# Recognition of a Bacillota conserved domain protein by a helical minibinder

The target was a conserved domain protein from Bacillota. Its binding site was a patch of helices and loops in which nonpolar side chains lay among charged and polar ones.

Target sequence: MFIINWRNVNSVKELKTLGSFKEVKECIRLDTKQKITARGWDDLFKKIKEITTPSEQYFISPSIEYIFYLVELDGEIRMNKLNITSKLFKDKKEAKSWRDKISKLIHPDVCPHAKSSEAMMKLNELYQQMTGRE

Starting sequence of the 93-residue binder: SEQQETRRETLAALRRLYRIYRKAPNKSKQIEPVVIVIQLIEDFLETEPEPDPEIIRLLAELKAVKNEPGEKAAEQIEAIIKGLVDKLEPLAQ

Structure prediction before any mutation:
């Protein structure tokens, strides 16, 4: 078990002092429960700053936000939060774009959350309703 | 024409929403299809140069009942949506 304080670094040089590239990536994966793909220290630092940038949002990430909307909400509130409109029922290109955008945030391969698969199932159900696909 | 294409697209979407609502189990009949039907018909009426008064009336009835609980309200909603389909069909050919 690695305990590395990666959240408060302000440079790549500082980040390198915390441990090996592999150790830092594994610590971040364990702490955030997200796979971190990075091609080097600079790329890793950039991705870390995206995670640690202060936010006025109530959710840790857009991925968690959309999983919550799909799994825990229903009715008109869910529709509003997911931007489900009549246009999605009239225009299959818009429906596909909408579904693909959300899928990239919540797919279990990208966001290994306990409810990612359930969220994907709900997303696909909504898409099938919009387009008439099976 | 663009107006005729809009009518056909609206009818196709409305038929899908009607099937979704009709086939849902009663405890699972959701406000989501109803809200989308309302938006669909509102947008449709904005594109019609001479909107059908019966479609306007059915929309008003749907808005009035959309939040009413119970099986009687669900039956009323289903009938209103079917009425909208029936009125749109001759307009879309």
């Amino acid at each position: 078990m690695f305990i590395i304080n990666w959240r408060n670094v302000n440079s790549v040089k500082e980040l390198k002092t915390l441990g090996s590239f592999k150790e830092v990536k594994e610590c971040i994966r364990l702490d955030t429960k997200q796979k971190i793909t990075a091609r080097g220290w600079d790329d890793l630092f950039k991705k870390i700053k995206e995670i640690t940038t202060p936010s006025e949002q109530y959710f840790i990430s857009p991925s968690i936000e959309y999983i919550f909307y799909l799994v825990e909400l229903d009715g008109e509130i869910r529709m509003n939060k997911l931007n489900i409109t009549s246009k999605l029922f009239k225009d299959k290109k818009e429906a596909k774009s909408w579904r693909d955008k959300i899928s990239k945030l919540i797919h279990p391969d990208v966001c290994p959350h306990a409810k990612s698969s359930e969220a994907m199932m709900k997303l696909n159900e909504l898409y099938q309703q919009m387009t008439g696909r099976e | 024409s663009e107006q005729q294409e809009t009518r056909r697209e609206t009818l196709a979407a409305l038929r899908r929403l009607y099937r979704i609502y009709r086939k849902a189990p009663n405890k699972s009949k959701q406000i989501e299809p109803v809200v989308i039907v309302i938006q669909l018909i509102e947008d449709f009426l904005e594109t019609e140069p001479e909107p059908d008064p019966e479609i306007i009336r059915l929309l008003a009835e749907l808005k009035a009942v959309k939040n009413e609980p119970g099986e009687k309200a669900a039956e009323q909603i289903e009938a209103i949506i079917k009425g909208l389909v029936d009125k749109l069909e001759p307009l879309a050919q």

Every verdict on binding is a prediction from a modelled interface, with structures and outcomes alike computed rather than measured.

In the starting model, binder helix 1 placed A13 and L17 against target F89, while helix 2 laid V35 and I36 over target M79. Binder E32 and K66 formed salt bridges with target R78 and E76, respectively. Each variant was compared with the parent sequence, meaning the best design up to that point.

## The surface around target F89

The first variant combined R to T at position 16, L to S at position 40 and D to Y at position 43, and was predicted to weaken binding greatly. Binder R16 had hydrogen-bonded to the backbone of target F89 and M130, L40 had rested against target S86 and K90, and D43 had hydrogen-bonded to S86. No reliable complex emerged, so the damage could not be traced to any one substitution.

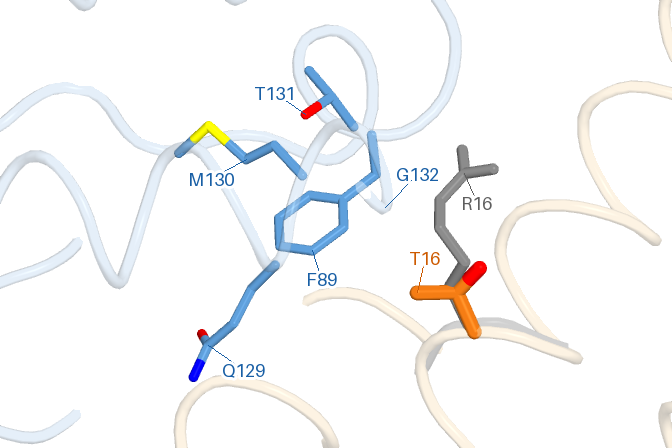
R to T at position 16, overlaid on the parent's pose near target F89 and M130, with the old side chain gray, the new one orange and target residues blue. Throughout, dashed lines are the polar contacts of just the one model drawn; the discussion ignores those that don't recur across predictions.

With L to F at position 17 and E to S at position 32, binding was likely to be far poorer. The binder could not be placed with confidence. Phenylalanine may have crowded target F89, where leucine had fitted, while serine lacked the charge with which binder E32 had paired with target R78.

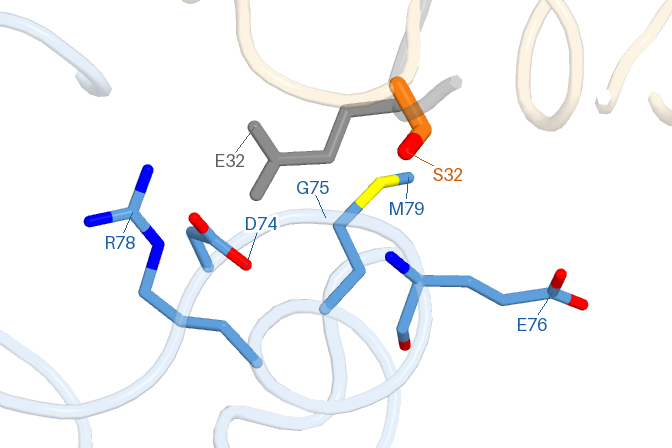
E to S at position 32, beside target G75, R78 and M79.

Together, A to Y at position 13, E to D at position 32 and I to V at position 36 were expected to weaken the complex severely. The binding geometry was again uncertain. A large ring replaced a methyl group beside target F89, and two side chains were shortened, including binder I36, which had spanned target M79, I84, T85, S86 and F89. Either crowding or lost packing could have contributed.

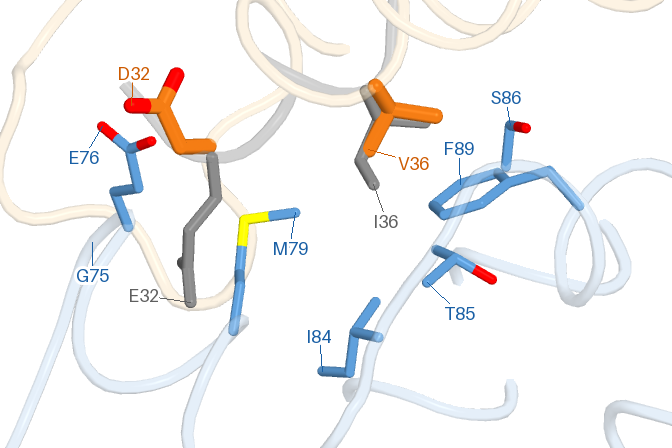
I to V at position 36 and E to D at position 32, near target M79, I84 and F89.

The substitution A to V at position 13 improved predicted binding. Alanine had touched only target F89, whereas valine also reached K90, suggesting room for a modestly larger nonpolar group. The binder shifted, bringing its E9 against target K90 and moving its I31 from target G75 to F89 and L126. Binder E32 lost its salt bridge, and L40 left target S86. This variant became the parent sequence.

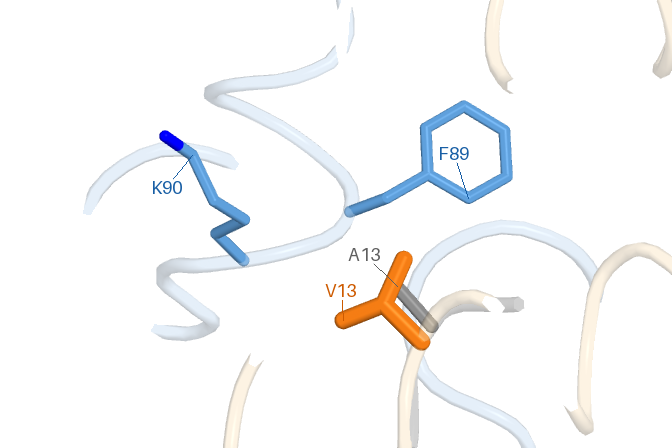
A to V at position 13, against target F89 and K90.

## The charged rim

With K to L at position 66, binding was likely to be poorer. The lysine on binder helix 3 had paired with target E76, but leucine, unable to complement a carboxylate, found no lasting partner. The binder shifted, restoring the bridge from its E32 to target R78 while withdrawing its I31 from target F89, L126 and Q129.

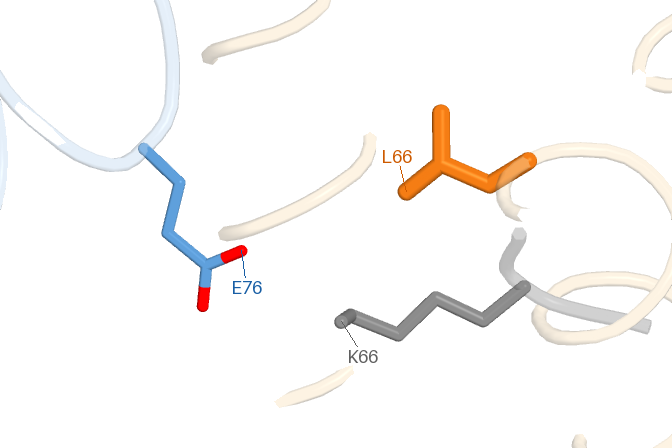
K to L at position 66, opposite target E76.

The pairing of E to K at position 32 with K to N at position 66 was expected to weaken the complex. Binder E32 had lain against target G75, E76 and M79, of which lysine kept only G75, although binder I31 gained M79. Asparagine, like leucine before it, lost the bridge to target E76, consistent with a need for positive charge at position 66.

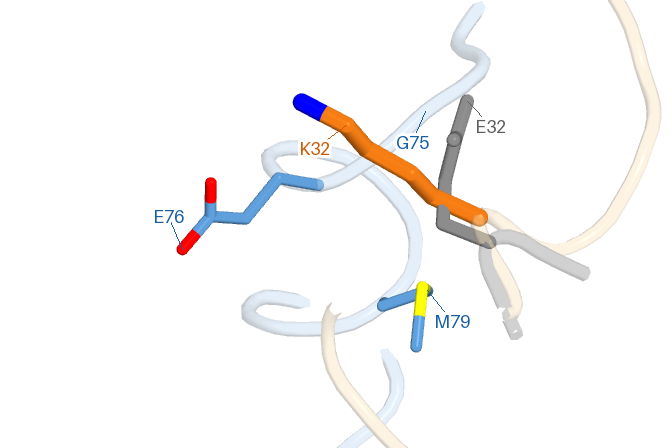
E to K at position 32, near target G75, E76 and M79.

A variant carrying I to N at position 20, K to D at position 29 and D to Q at position 43 weakened modelled binding. Binder N20 gave up the packing against target Q129, and position 29 remained marginal. Binder Q43 hydrogen-bonded to target S86 and K90, but lacked the salt bridge that D43 made with K90 in the parent sequence. The whole binder also moved, further obscuring the cause.

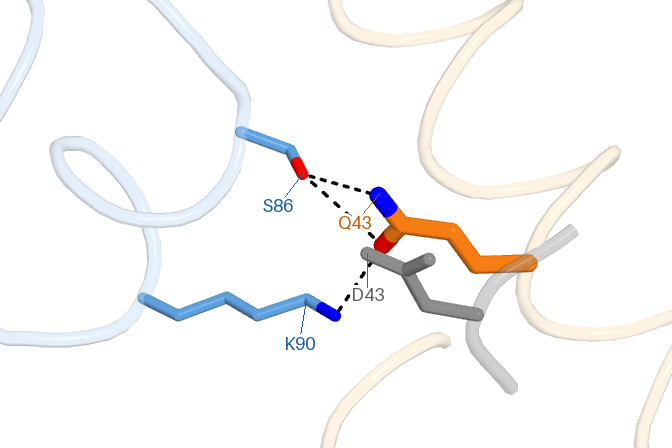
D to Q at position 43, beside target S86 and K90.

## Helix 2, from target M79 to K90

With K to S at position 29 and E to M at position 32, binding was likely to be better. Binder K29 had only grazed target D74 and R78, and serine made no stable contact. Methionine kept target M79 and exchanged G75 and E76 for F89 and L126, as binder I31 moved back to G75. A flexible, uncharged chain plausibly suited this nonpolar cluster better than a carboxylate. Both substitutions entered the parent sequence.

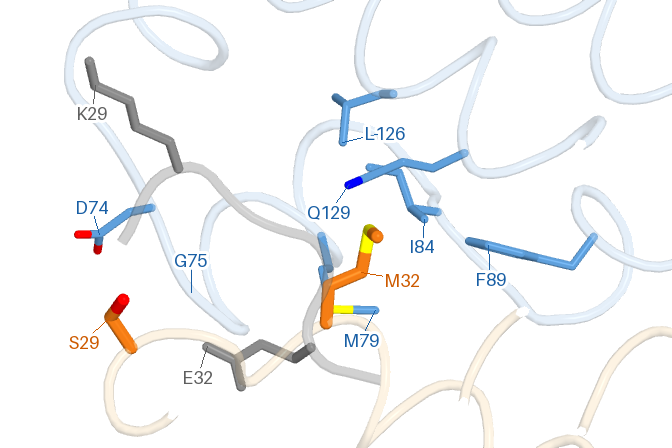
E to M at position 32 and K to S at position 29, with target D74, M79, F89 and L126.

On its own, D to E at position 43 was expected to leave the strength of the complex about the same. Both acids hydrogen-bonded to target S86 and paired with K90, so the extra methylene appeared to be tolerated. The parent sequence kept D43.

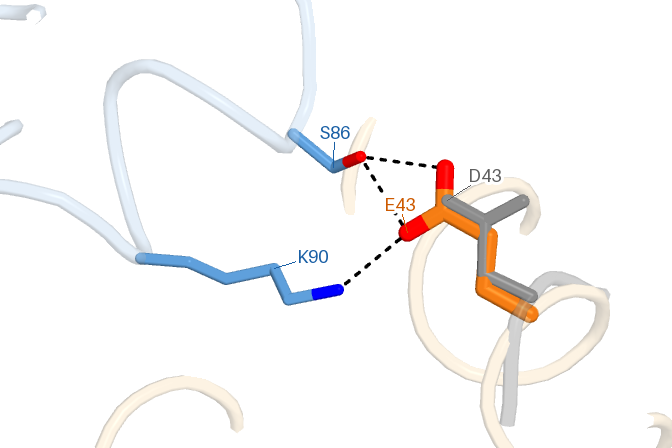
D to E at position 43, beside target S86 and K90.

Combining L to E at position 40 with D to E at position 43 sharply weakened predicted binding. Binder E40 still lay against target K90 and even added a salt bridge to it, while binder R16 lost touch with target T131. Since E43 alone had been neutral, position 40 was the probable cause. The contacts did not explain so large a loss, but stripping water from a carboxylate may have cost more than the new ion pair returned.

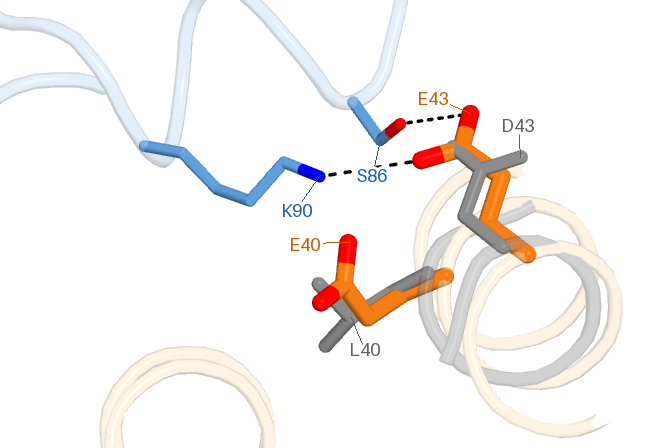
L to E at position 40 and D to E at position 43, near target S86 and K90.

With M to I at position 32, V to K at position 35 and N to H at position 67, binding was likely to be much poorer. Isoleucine merely brushed target M79, abandoning F89 and L126. Binder K35 hydrogen-bonded to target N80 but lost valine's packing on M79. It also stayed against target E76, perhaps displacing binder K66, whose salt bridge disappeared. Position 67, in a binder loop, remained peripheral.

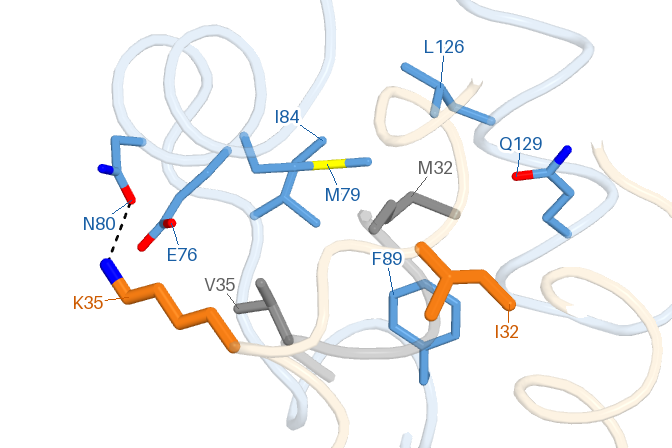
M to I at position 32 and V to K at position 35, with target E76, M79 and N80.

The set of M to Y at position 32, I to T at position 36 and D to Q at position 43 was expected to weaken the complex greatly. No dependable arrangement was found. A rigid tyrosine might not have fitted where methionine had, threonine brought a hydroxyl to a position facing target M79 and F89, and glutamine removed the charge opposite target K90.

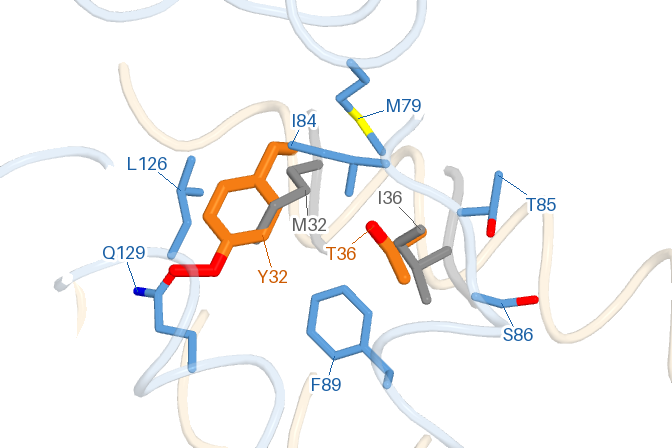
M to Y at position 32 and I to T at position 36, near target M79, I84, F89 and L126.

Introducing E to Y at position 9, I to V at position 31 and D to G at position 43 weakened computed binding. Binder Y9 replaced packing against target K90 with a hydrogen bond to its backbone, and V31 touched target E76 as well as G75. Glycine lost the links to target S86 and K90 and may also have loosened the helix, though its effect was not isolated.

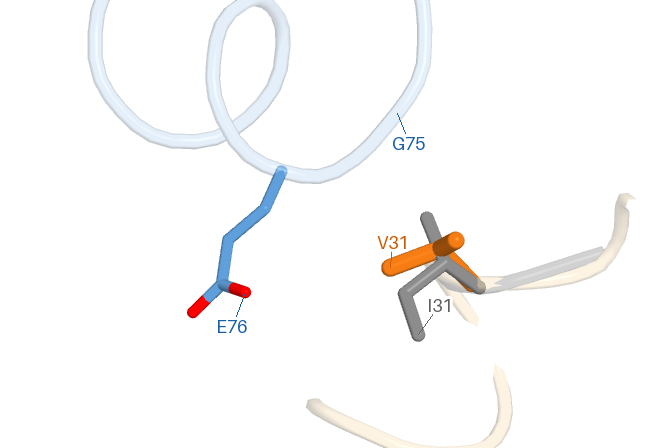
I to V at position 31, beside target G75 and E76.

With M to E at position 32 and D to E at position 43, binding was likely to be poorer. Binder E32 regained the salt bridge to target R78 but surrendered F89 and L126. Because E43 kept its partners and had been neutral alone, the comparison suggested that nonpolar packing at position 32 was worth more than the ion pair.

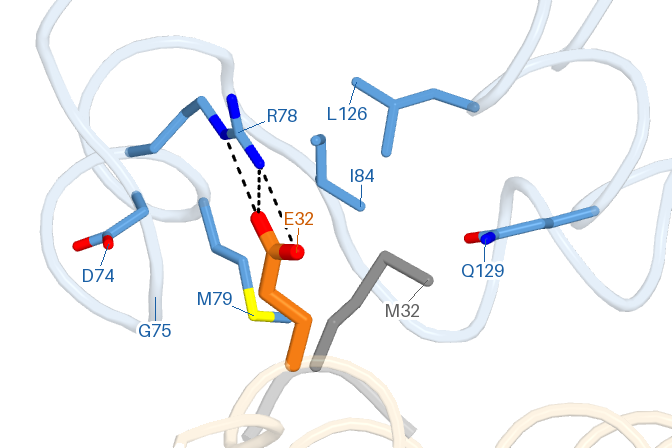
M to E at position 32, with target G75, R78, M79 and L126.

## Helix 1 and the target's C-terminal segment

Together, R to H at position 16, I to L at position 20 and Y to R at position 21 were expected to strengthen the complex. Binder R16 had hydrogen-bonded to the backbone of target F89 and M130; the more compact histidine bonded to that of Q129 and lay against G132 and R133. Binder L20 preserved the packing on target Q129, and position 21 made no persistent contact before or after. Binder V13 also reached target R133, and binder S28 gained a hydrogen bond to target D74. No substitution could be credited alone, and all three entered the parent sequence.

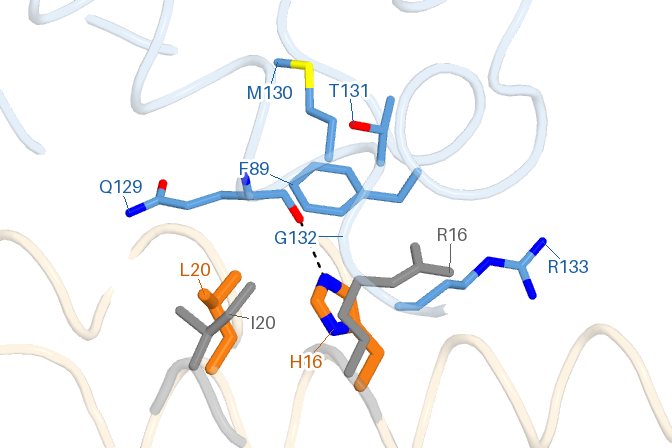
R to H at position 16 and I to L at position 20, along target Q129, G132 and R133.

The substitution L to N at position 20 weakened predicted binding. Leucine had rested against target Q129, which asparagine scarcely reached. This echoed the earlier variant containing N20 and suggested that the glutamine, despite its polar tip, served here as a packing surface.

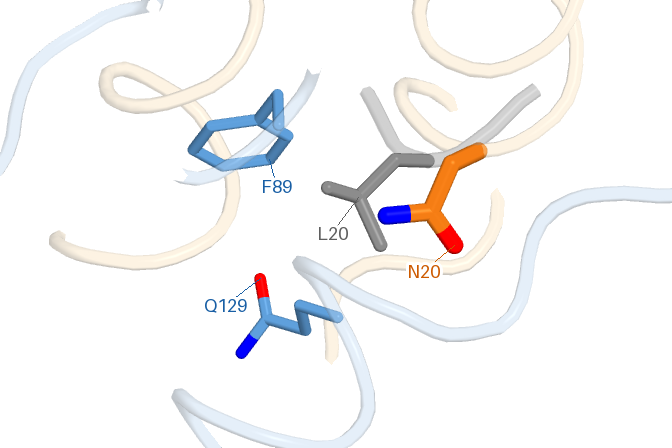
L to N at position 20, near target F89 and Q129.

## The interface as a whole

The best design came from the fifteenth variant and was predicted to bind far better than the starting sequence, with a confidently modelled interface. It differed from the start by V13, H16, L20, R21, S29 and M32.

Final sequence: SEQQETRRETLAVLRHLYRLRRKAPNKSSQIMPVVIVIQLIEDFLETEPEPDPEIIRLLAELKAVKNEPGEKAAEQIEAIIKGLVDKLEPLAQ

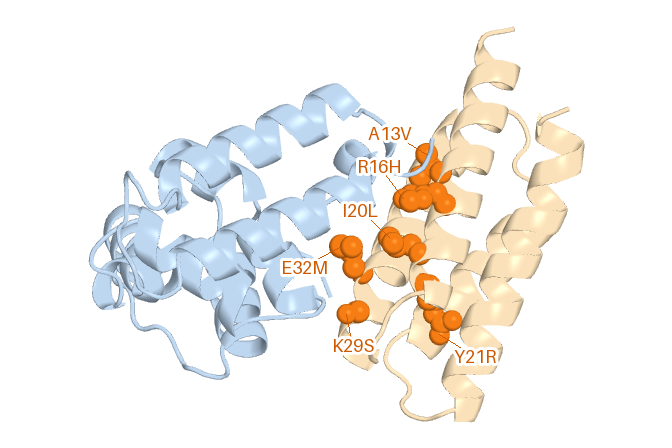
The final complex, with the target pale blue, the binder pale orange and side chains that differ from the start as orange spheres.

The predictions favored a nonpolar core over target M79, F89 and L126, built from a small branched residue at binder position 13, a flexible methionine at 32, and the retained aliphatic L17, V35 and I36. They also favored aliphatic side chains at binder positions 20 and 40, against target Q129 and K90.

Around that core, they favored a positive charge at binder position 66 for target E76 and an acid of either length at 43 for target S86 and K90. Binder H16, S28 and Q39 supplied further hydrogen bonds, although their separate worth was untested.

The predictions disfavored asparagine at binder position 20, charge at 32 or 40, and removal of the lysine at 66. Aromatic rings at 13, 17 or 32 and polar residues at 35 or 36 also fared poorly, though only tried alongside other substitutions. At positions 32 and 40, a salt bridge did not make up for the loss of a well-placed nonpolar side chain.